Residue replacements in an antibody Fv modelled against a YabP/YqfC family sporulation protein

Target, a YabP/YqfC family sporulation protein from Hominifimenecus microfluidus: MERNMQEWRCREELLLMEAPVVTLTGQYQMRIENYRFLRSLRENEIQVQGKRCRLTIAGECLMVNYYTGEAMKISGRICSLHYQEV

Starting antibody Fv: VH: QVQLVQSGGEVKKPGASVKVSCKASGYTFTDSQLSWVRQAPGQGLEWMGWIFPNSGFTNYEQKFQGRVTMTTDTSTGTAYMELRSLTSDDTAVYYCARMDLPDEEGEGPRALDVWGQGTTVTVSS VL: DIQLTQSPDSLAVSLGERATINCKSSQSLSHSSDGKNFLAWYQQKPGQPPKLLIYWASTRASGVPDRFSGSGSGTDFTLTISSLQAEDVAVYYCQQSGSDLWTFGGGTKVDIK

Folding the sequences together gives this model.
């Protein structure tokens, strides 16, 4: 029982450490951390690759304001965020 | 302190390729987008595209798609621009230029704050 | 694609007088996220690379003299040199980054009258 609880905590911690962190400021600005790379960039759709997921950001007049090794800022009119595992 | 130093000028024949290098120093190379901009003699500035060095993601101006390849070597902090199938219309000075880093509040200027010295490419038969 | 049209193509201004350069964009450069206008101004002297003067339409880059100022929003932008100096003889370019396909204006040559 205790060993099972520790295994769940370790697994959850690993998944959280690998997950992208997304911060929205209203519907106009999105900051993403803990990604692997920018996959595609279009005015209406941006895809970001995580270790175990793909994020699809849909909207209008989207642009990547900056994209460093640590953080990415997407701006525009953000309509949806789709999280696809694997 | 922050510098972009480009490779020397080149003379090429029509149909050849040219590869210009741009060595960055004084900042974290993978934190900044790099653009390539050219200027034909007596003409204005022409944006060719940019690259994010952290992943190699590129975005090219339509005119150059299919002829240009931009790459980086993060171990040396060097960016490269290769232009293929040269014609005399490609005679120009080629610049690399860095996008401003975001400020402490996370605001990116999206402007070119540091420029290389330029590399003259002459295409003649 | 967003086109930038500069005017005039050239101008001559007496030392100490005001120079005014216009840049018109085919699309609004005001980004809905924060209202910033992604328009920059560059100075290029003969034989030199361009130098950033202004970003976000009106923010002066570090080390740029106070006589350079930018204004405008949306589609209409202006670079003003309030008191022209001899070292300001150059070609001036506007540049937009309101999308991920960037463009430059055609340039404006500024000379001393």
């Amino acid at each position: 029982m205790e060993r099972n609880m520790q295994e769940w905590r370790c697994r959850e911690e690993l998944l959280l450490m690998e997950a992208p962190v997304v911060t929205l400021t209203g519907q106009y600005q999105m900051r993403i951390e803990n990604y692997r790379f920018l996959r595609s960039l279009r005015e209406n759709e941006i895809q970001v690759q995580g270790k175990r997921c793909r994020l699809t950001i849909a909207g209008e007049c989207l642009m990547v304001n900056y994209y460093t090794g640590e953080a990415m800022k997407i701006s525009g009119r953000i309509c949806s965020l789709h999280y696809q595992e694997v | 302190q922050v510098q972009l130093v480009q490779s020397g000028g080149e003379v090429k024949k029509p149909g050849a390729s040219v590869k210009v290098s741009c060595k960055a120093s004084g900042y974290t190379f993978t934190d900044s987008q790099l653009s390539w901009v050219r200027q034909a003699p007596g003409q204005g500035l022409e944006w060719m595209g940019w690259i994010f060095p952290n992943s190699g993601f590129t975005n090219y101006e339509q005119k150059f798609q299919g002829r240009v390849t931009m790459t980086t070597d993060t171990s040396t902090g060097t960016a490269y621009m290769e232009l293929r199938s040269l014609t005399s219309d490609d005679t120009a000075v080629y610049y690399c230029a860095r996008m401003d880093l975001p400020d402490e509040e996370g605001e990116g200027p999206r402007a070119l704050d540091v420029w290389g010295q330029g590399t003259t490419v002459t295409v003649s038969s | 694609d967003i086109q930038l049209t500069q005017s005039p193509d050239s101008l001559a201004v007496s030392l100490g007088e005001r120079a005014t350069i216009n840049c018109k964009s085919s699309q609004s450069l005001s980004h809905s996220s924060d209202g910033k206008n992604f328009l920059a101004w560059y100075q290029q002297k003969p034989g030199q690379p361009p130098k950033l003067l202004i970003y976000w339409a009106s923010t002066r880059a570090s080390g740029v003299p106070d006589r350079f100022s930018g204004s405008g929003s949306g589609t209409d932008f202006t670079l003003t040199i309030s008191s022209l100096q001899a070292e300001d003889v150059a070609v001036y370019y506007c540049q937009q980054s309101g999308s991920d396909l960037w463009t430059f204006g055609g340039g404006t040559k500024v000379d001393i009258k």

The site consists mainly of target strand residues: Tyr28, Gln29, Phe37 to Leu41, Met63 to Tyr67, Lys73, Ser75 and Arg77. Loops contribute Cys61, Thr68, Gly69 and Gly76. Antibody residues are marked HC (heavy chain) or LC (light chain) and numbered sequentially along each chain; unmarked residues belong to the target.

All structures and binding effects described here are computed, and none has been measured. Each round modifies the reference, meaning the best design so far, and is compared with it.

1. LC S97N replaces a CDR-L3 serine that only grazes Met63. The change is predicted to weaken binding severely. The variant has no reliable modelled complex, and so slight an original contact does not explain the loss. The starting design remains the reference.

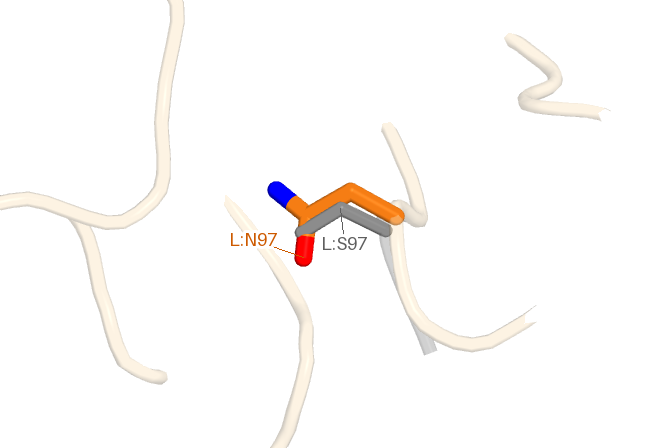
LC S97N laid onto the reference pose, with no target residue near enough to draw; close-ups show the old side chain in gray, the new one in orange and target residues in blue. Each close-up shows one of several predicted models, with close polar atoms joined by dashes; some don't hold up in repeat predictions, and the text doesn't count them.

2. HC F52I is combined with HC G108D. In CDR-H2, HC Phe52 rests against Leu38, Val64 and Tyr67, while in CDR-H3 the backbone of HC Gly108 hydrogen-bonds to Asn65. Predicted affinity is far lower, and no dependable pose emerges. Losing a broad aromatic surface could be costly, as could putting a charged side chain on a flexible glycine position, but the two effects cannot be separated.

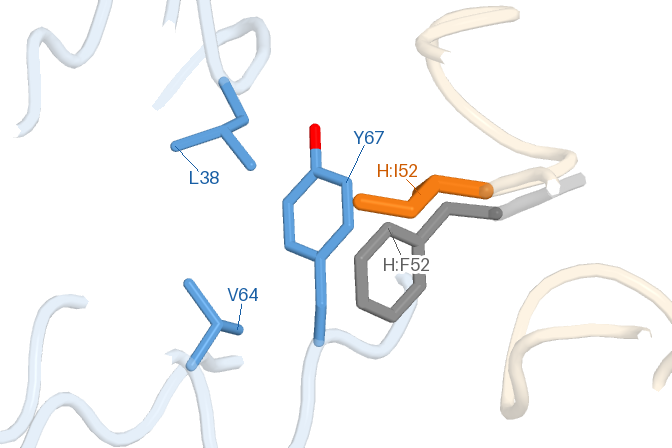
HC F52I with target Leu38, Val64 and Tyr67.

3. HC R110K alters a CDR-H3 arginine that lies along Met63 and Asn65 and hydrogen-bonds to the Val64 backbone. The replacement is predicted to be strongly deleterious, and the antibody can no longer be placed with confidence. Lysine retains the positive charge, which suggests that the reach, flat shape or multiple hydrogen-bond donors of arginine matter here.

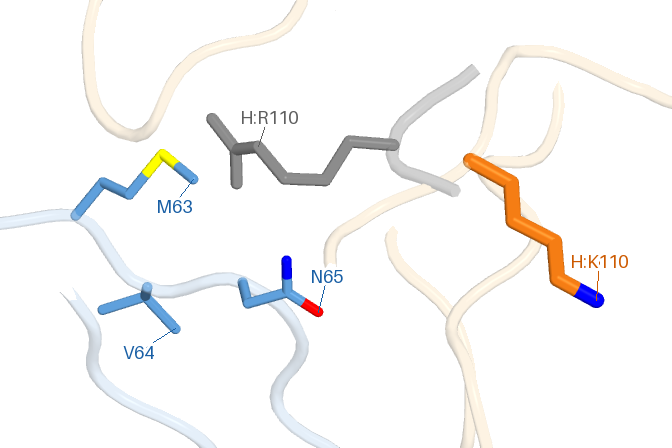
HC R110K laid onto the reference pose, beside target Met63, Val64 and Asn65.

4. HC N54G and HC E107D are introduced together. HC Asn54 in CDR-H2 contacts Tyr67 and Thr68 and hydrogen-bonds to the Thr68 backbone; HC Glu107 in CDR-H3 forms a salt bridge with Lys73. The pair is predicted to weaken binding, and the pose is uncertain. Glycine removes the amide side chain and aspartate shortens the reach toward the lysine, so either could be responsible.

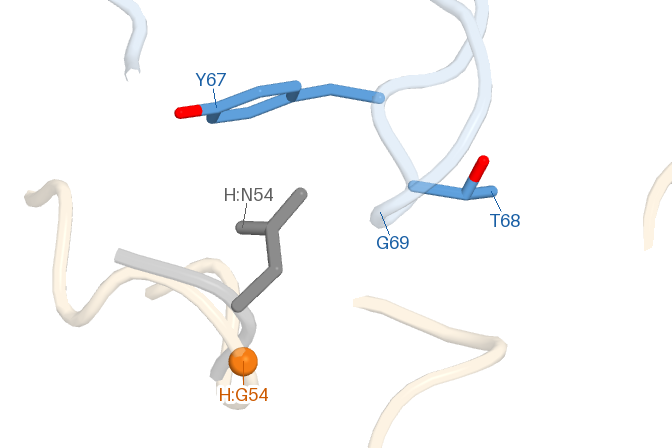
HC N54G with target Tyr67, Thr68 and Gly69.

5. HC W50V and HC S55L both fall in CDR-H2. HC Trp50 leans on Leu41, and HC Ser55 touches Phe37 and hydrogen-bonds to Tyr67. Predicted affinity is lower, with no trustworthy complex to inspect. Valine may be too small to reach Leu41, and leucine lacks the serine hydroxyl, though neither replacement is isolated in this round.

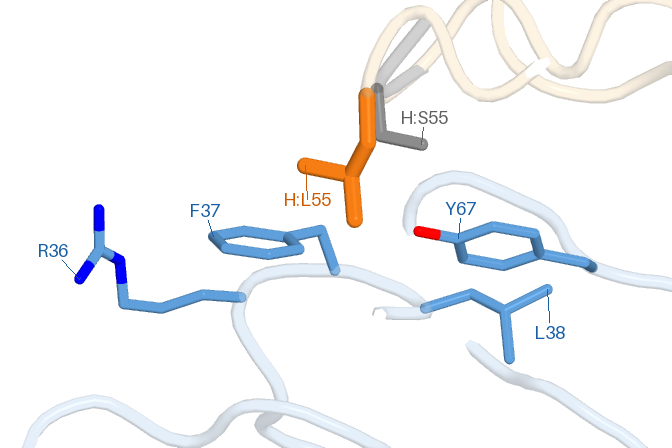
HC S55L laid onto the reference pose, beside target Arg36, Phe37, Leu38 and Tyr67.

6. HC F52Y adds a hydroxyl to the ring that meets Leu38, Val64 and Tyr67, and LC G98I adds a side chain where CDR-L3 brushes Met63. Together they are predicted to strengthen binding, and both are carried forward in the new reference. HC Tyr52 now rests on Tyr67 alone, and LC Ile98 still makes only marginal contact with Met63. LC Ser33 gains contact with Ser75, while LC Asp100 loses its Met63 contact and its hydrogen bond to the Val64 backbone. These shifts do not readily explain the gain, and neither replacement can be credited individually.

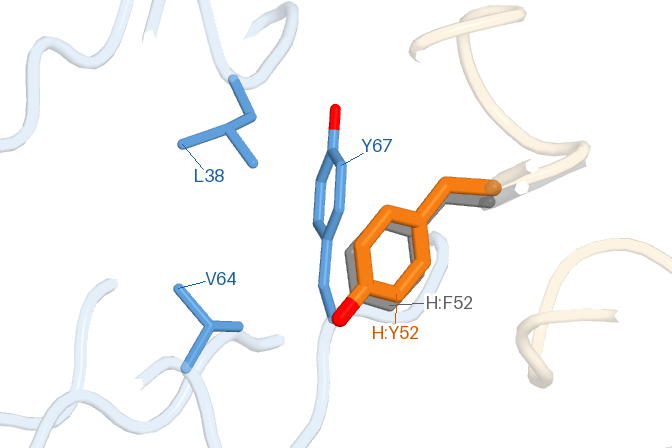
HC F52Y with target Leu38, Val64 and Tyr67.

7. HC Y52M and LC S33M install two methionines. In the reference, HC Tyr52 contacts Tyr67, and LC Ser33 in CDR-L1 contacts Tyr28 and Ser75. The combination is predicted to be highly deleterious. HC Met52 reaches Leu38 and Tyr67, and LC Met33 keeps Tyr28 but trades Ser75 for Gly76. Further contacts appear with Phe37, Tyr66 and Gly69, so the contacts alone do not account for the result. A preference for an aromatic ring at HC 52 would fit rounds 2, 6 and 7, but each includes a second replacement.

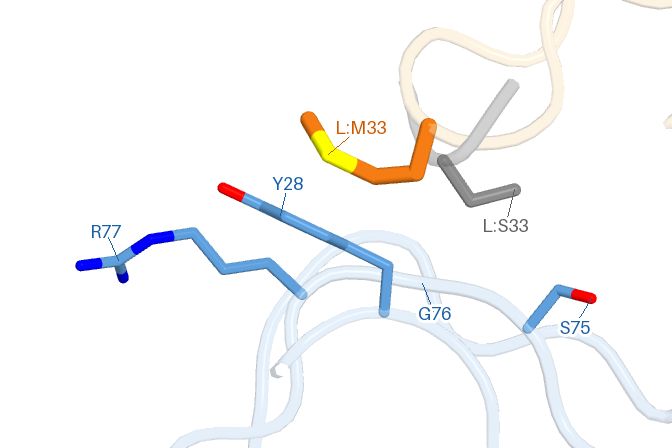
LC S33M with target Tyr28, Ser75, Gly76 and Arg77.

8. HC T30S removes a methyl group from a CDR-H1 residue at the fringe of Tyr67, Thr68 and Gly69. Predicted affinity is essentially unchanged, and the reference stands. Serine keeps the same glancing contacts, suggesting that the methyl contributes little.

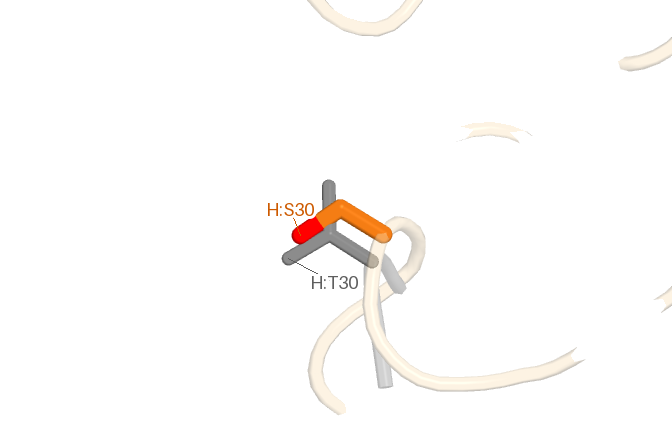
HC T30S, with no target residue near enough to draw.

9. LC H31D replaces a CDR-L1 histidine that hydrogen-bonds to the Cys61 backbone and sits against Met63 and Ser75. Binding is predicted to weaken sharply, and modelling yields no reliable pose. Aspartate probably cannot reproduce either the packing of the ring or its ability to donate a hydrogen bond, and it brings a charge close to the nonpolar Met63.

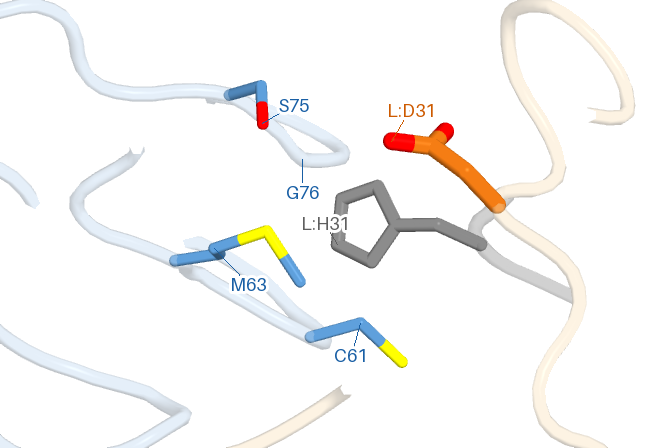
LC H31D laid onto the reference pose, beside target Cys61, Met63, Ser75 and Gly76.

10. HC G108Q and LC S33Y enlarge two small residues. HC Gly108 has only a faint contact with Asn65 in this reference, and LC Ser33 touches Tyr28 and Ser75. The pair is predicted to be deleterious. HC Gln108 settles against Tyr66, while LC Tyr33 spreads across Tyr28, Cys61, Gly76 and Arg77 and hydrogen-bonds to Glu60. Elsewhere, HC Ser55 gains Tyr67 and HC Asp31 loses Thr68. The added bulk may disturb how the loops sit, offsetting the new contacts, but which replacement is responsible is unresolved.

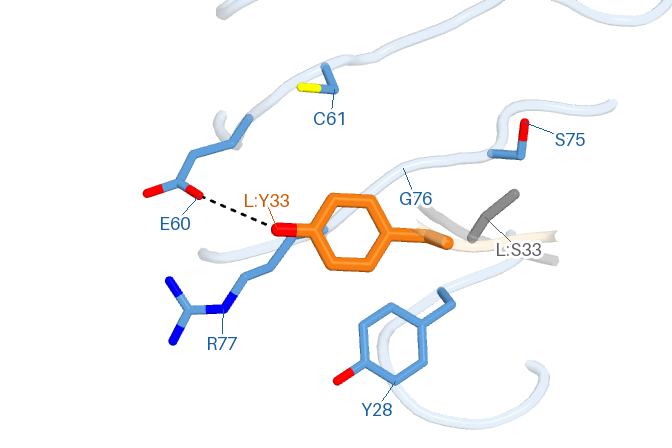
LC S33Y with target Tyr28, Glu60, Cys61, Ser75, Gly76 and Arg77.

11. HC F57W changes a CDR-H2 ring that lies over Leu38, Ser40 and Leu41. Predicted affinity is lower. HC Trp57 keeps Ser40 and Leu41 but loses Leu38, and HC Trp50 loses Leu41, although the HC Gly106 backbone gains a hydrogen bond to Tyr66. The larger ring probably fits this strand poorly and interferes with the neighbouring tryptophan.

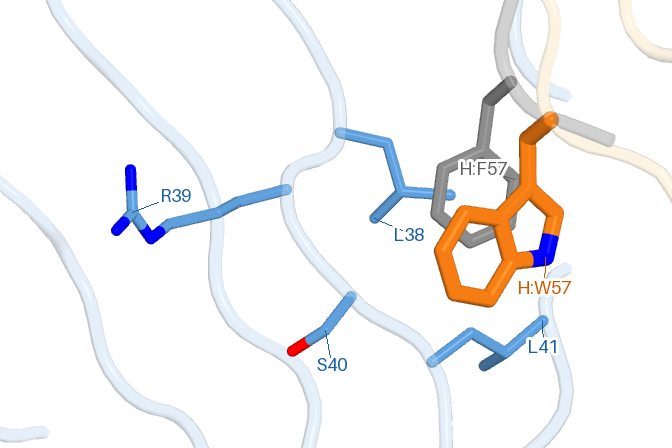
HC F57W with target Leu38, Arg39, Ser40 and Leu41.

12. LC D100E lengthens an acidic CDR-L3 residue that contacts Leu41. The replacement is predicted to be neutral and is not retained. Glutamate keeps the Leu41 contact, the HC Gly108 backbone hydrogen-bonds to Asn65, and LC Ser33 picks up Gly76. The position appears to have room for an extra methylene when the charge is preserved.

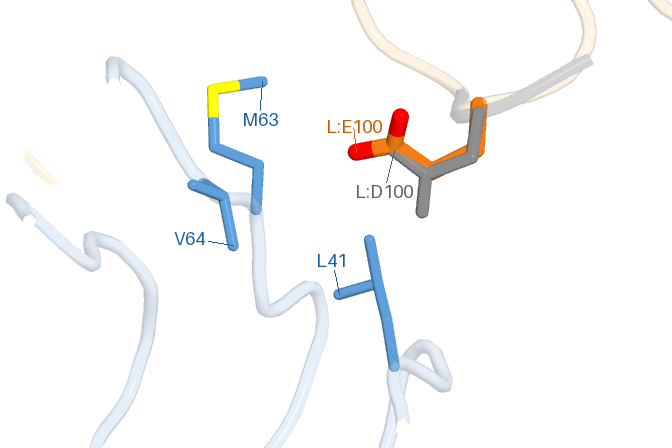
LC D100E with target Leu41, Met63 and Val64.

13. HC F57L substitutes an aliphatic side chain for the ring over Leu38, Ser40 and Leu41. This is predicted to be beneficial, and the variant becomes the reference. HC Leu57 holds Leu38 and Ser40 but gives up Leu41. HC Ser55 gains contact with Tyr67, and the HC Gly108 backbone bond to Asn65 forms. Taken with round 11, this suggests that a compact hydrophobic residue lets the surrounding loops seat better than a large ring does.

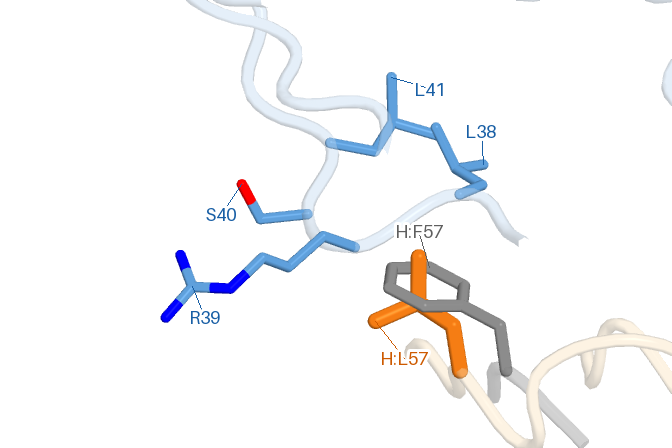
HC F57L with target Leu38, Arg39, Ser40 and Leu41.

14. HC G108T places a branched side chain on the glycine whose backbone hydrogen-bonds to Asn65. The change is predicted to weaken binding. HC Thr108 bonds to the Asn65 backbone and contacts Asn65 and Tyr66, and LC Asp100 gains Leu41, but HC Arg110 loses its contact with Asn65. A side chain here may crowd the arginine or restrict the loop, which would also fit the aspartate and glutamine variants of rounds 2 and 10.

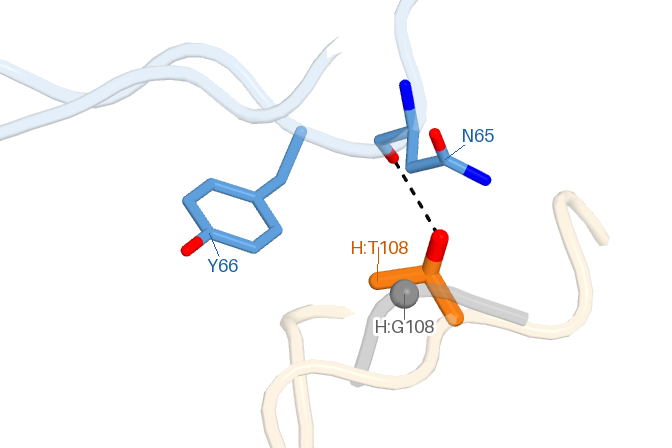
HC G108T with target Asn65 and Tyr66.

15. HC R110Q is paired with LC S33Y. HC Arg110 contacts Met63 and Asn65 and bonds to the Val64 backbone, and LC Ser33 touches Tyr28 and Ser75. Predicted affinity is much lower. HC Gln110 keeps Met63 and the Val64 bond but loses Asn65, and the HC Gly108 bond to Asn65 also disappears. LC Tyr33 retains both serine contacts and adds packing and a hydrogen bond with Gln29. Losing the hold on Asn65 is a plausible cause, consistent with the sensitivity of HC 110 in round 3, although the tyrosine may contribute.

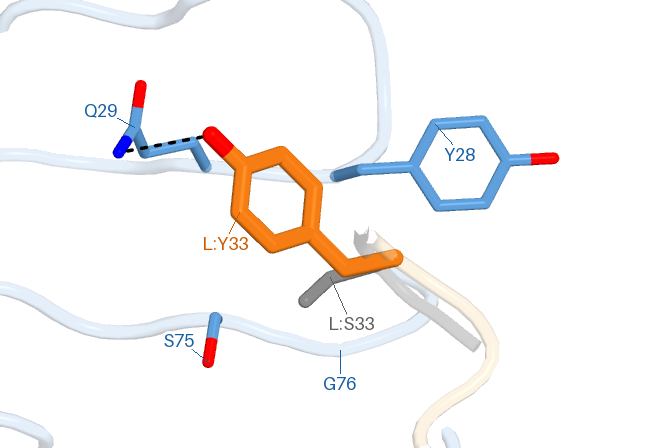
LC S33Y with target Tyr28, Gln29, Ser75 and Gly76.

16. LC D100I makes an acidic position hydrophobic; in this reference the aspartate only skims Leu41. The replacement is predicted to be strongly deleterious. Isoleucine contacts Leu41 and Arg42, while the HC Gly108 bond to Asn65 is lost. Since glutamate is tolerated in round 12, a negative charge, or at least a polar group, probably matters more here than extra packing.

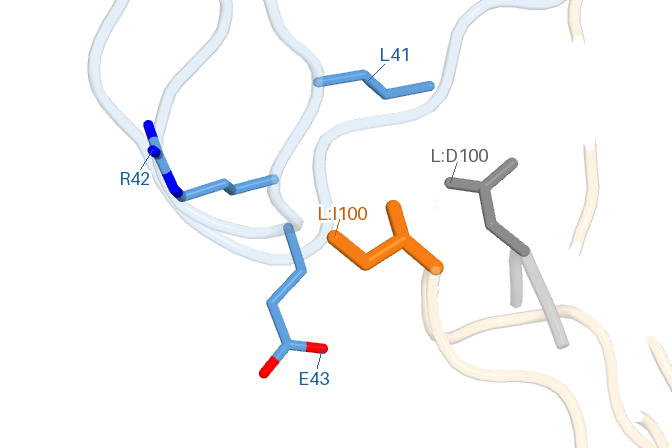
LC D100I with target Leu41, Arg42 and Glu43.

17. HC S55L, now made alone, replaces a serine that rests against Tyr67. Binding is predicted to weaken greatly. HC Leu55 contacts Phe37 in place of Tyr67, and LC Asp100 gains Leu41. A small polar residue appears to fit beside Tyr67 where leucine cannot, which may also account for part of the loss in round 5.

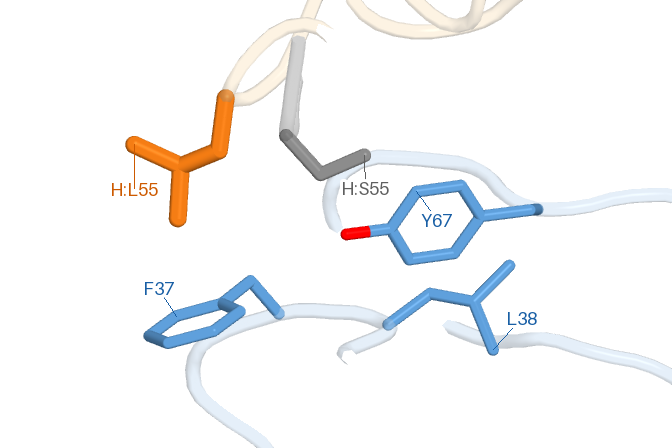
HC S55L with target Phe37, Leu38 and Tyr67.

The best design overall is that of round 13, carrying HC F52Y, HC F57L and LC G98I. Its predicted affinity is far higher than that of the starting Fv, and its interface is modelled with confidence.

Final design: VH: QVQLVQSGGEVKKPGASVKVSCKASGYTFTDSQLSWVRQAPGQGLEWMGWIYPNSGLTNYEQKFQGRVTMTTDTSTGTAYMELRSLTSDDTAVYYCARMDLPDEEGEGPRALDVWGQGTTVTVSS VL: DIQLTQSPDSLAVSLGERATINCKSSQSLSHSSDGKNFLAWYQQKPGQPPKLLIYWASTRASGVPDRFSGSGSGTDFTLTISSLQAEDVAVYYCQQSISDLWTFGGGTKVDIK

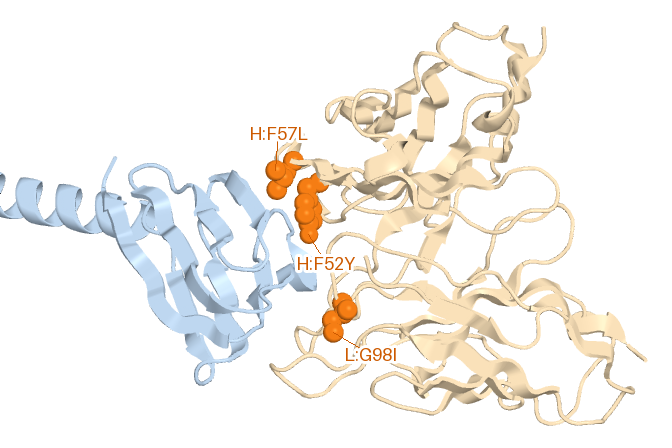
The whole final complex, with the target in pale blue, the antibody in pale orange and the side chains that differ from the start as orange spheres.

The predictions favor a binder that holds the target strand from Met63 to Tyr67 through both packing and hydrogen bonds. HC Arg110 spans Met63 and Asn65 and bonds to the Val64 backbone, with HC Gly108 bonding to Asn65 beside it. LC His31 bonds to the Cys61 backbone and, with LC Phe38, covers Met63. Single replacements at HC 108, HC 110 and LC 31 all lower predicted affinity.

Around Leu38, Ser40 and Tyr67, the predictions favor a compact hydrophobic residue at HC 57, a small polar one at HC 55 and, less certainly, an aromatic one at HC 52. Near Leu41, either acidic residue serves at LC 100. The best design also keeps HC Trp50 on Leu41, HC Asn54 bonded to the Thr68 backbone and the salt bridge from HC Glu107 to Lys73, though none is tested alone. The same caveat applies to LC Ile98 and the small LC Ser33.

The changes to avoid are tryptophan at HC 57, leucine at HC 55, a side chain at HC 108, lysine at HC 110, aspartate at LC 31, asparagine at LC 97 and isoleucine at LC 100. On this surface, larger side chains often make new contacts while predicted affinity still falls.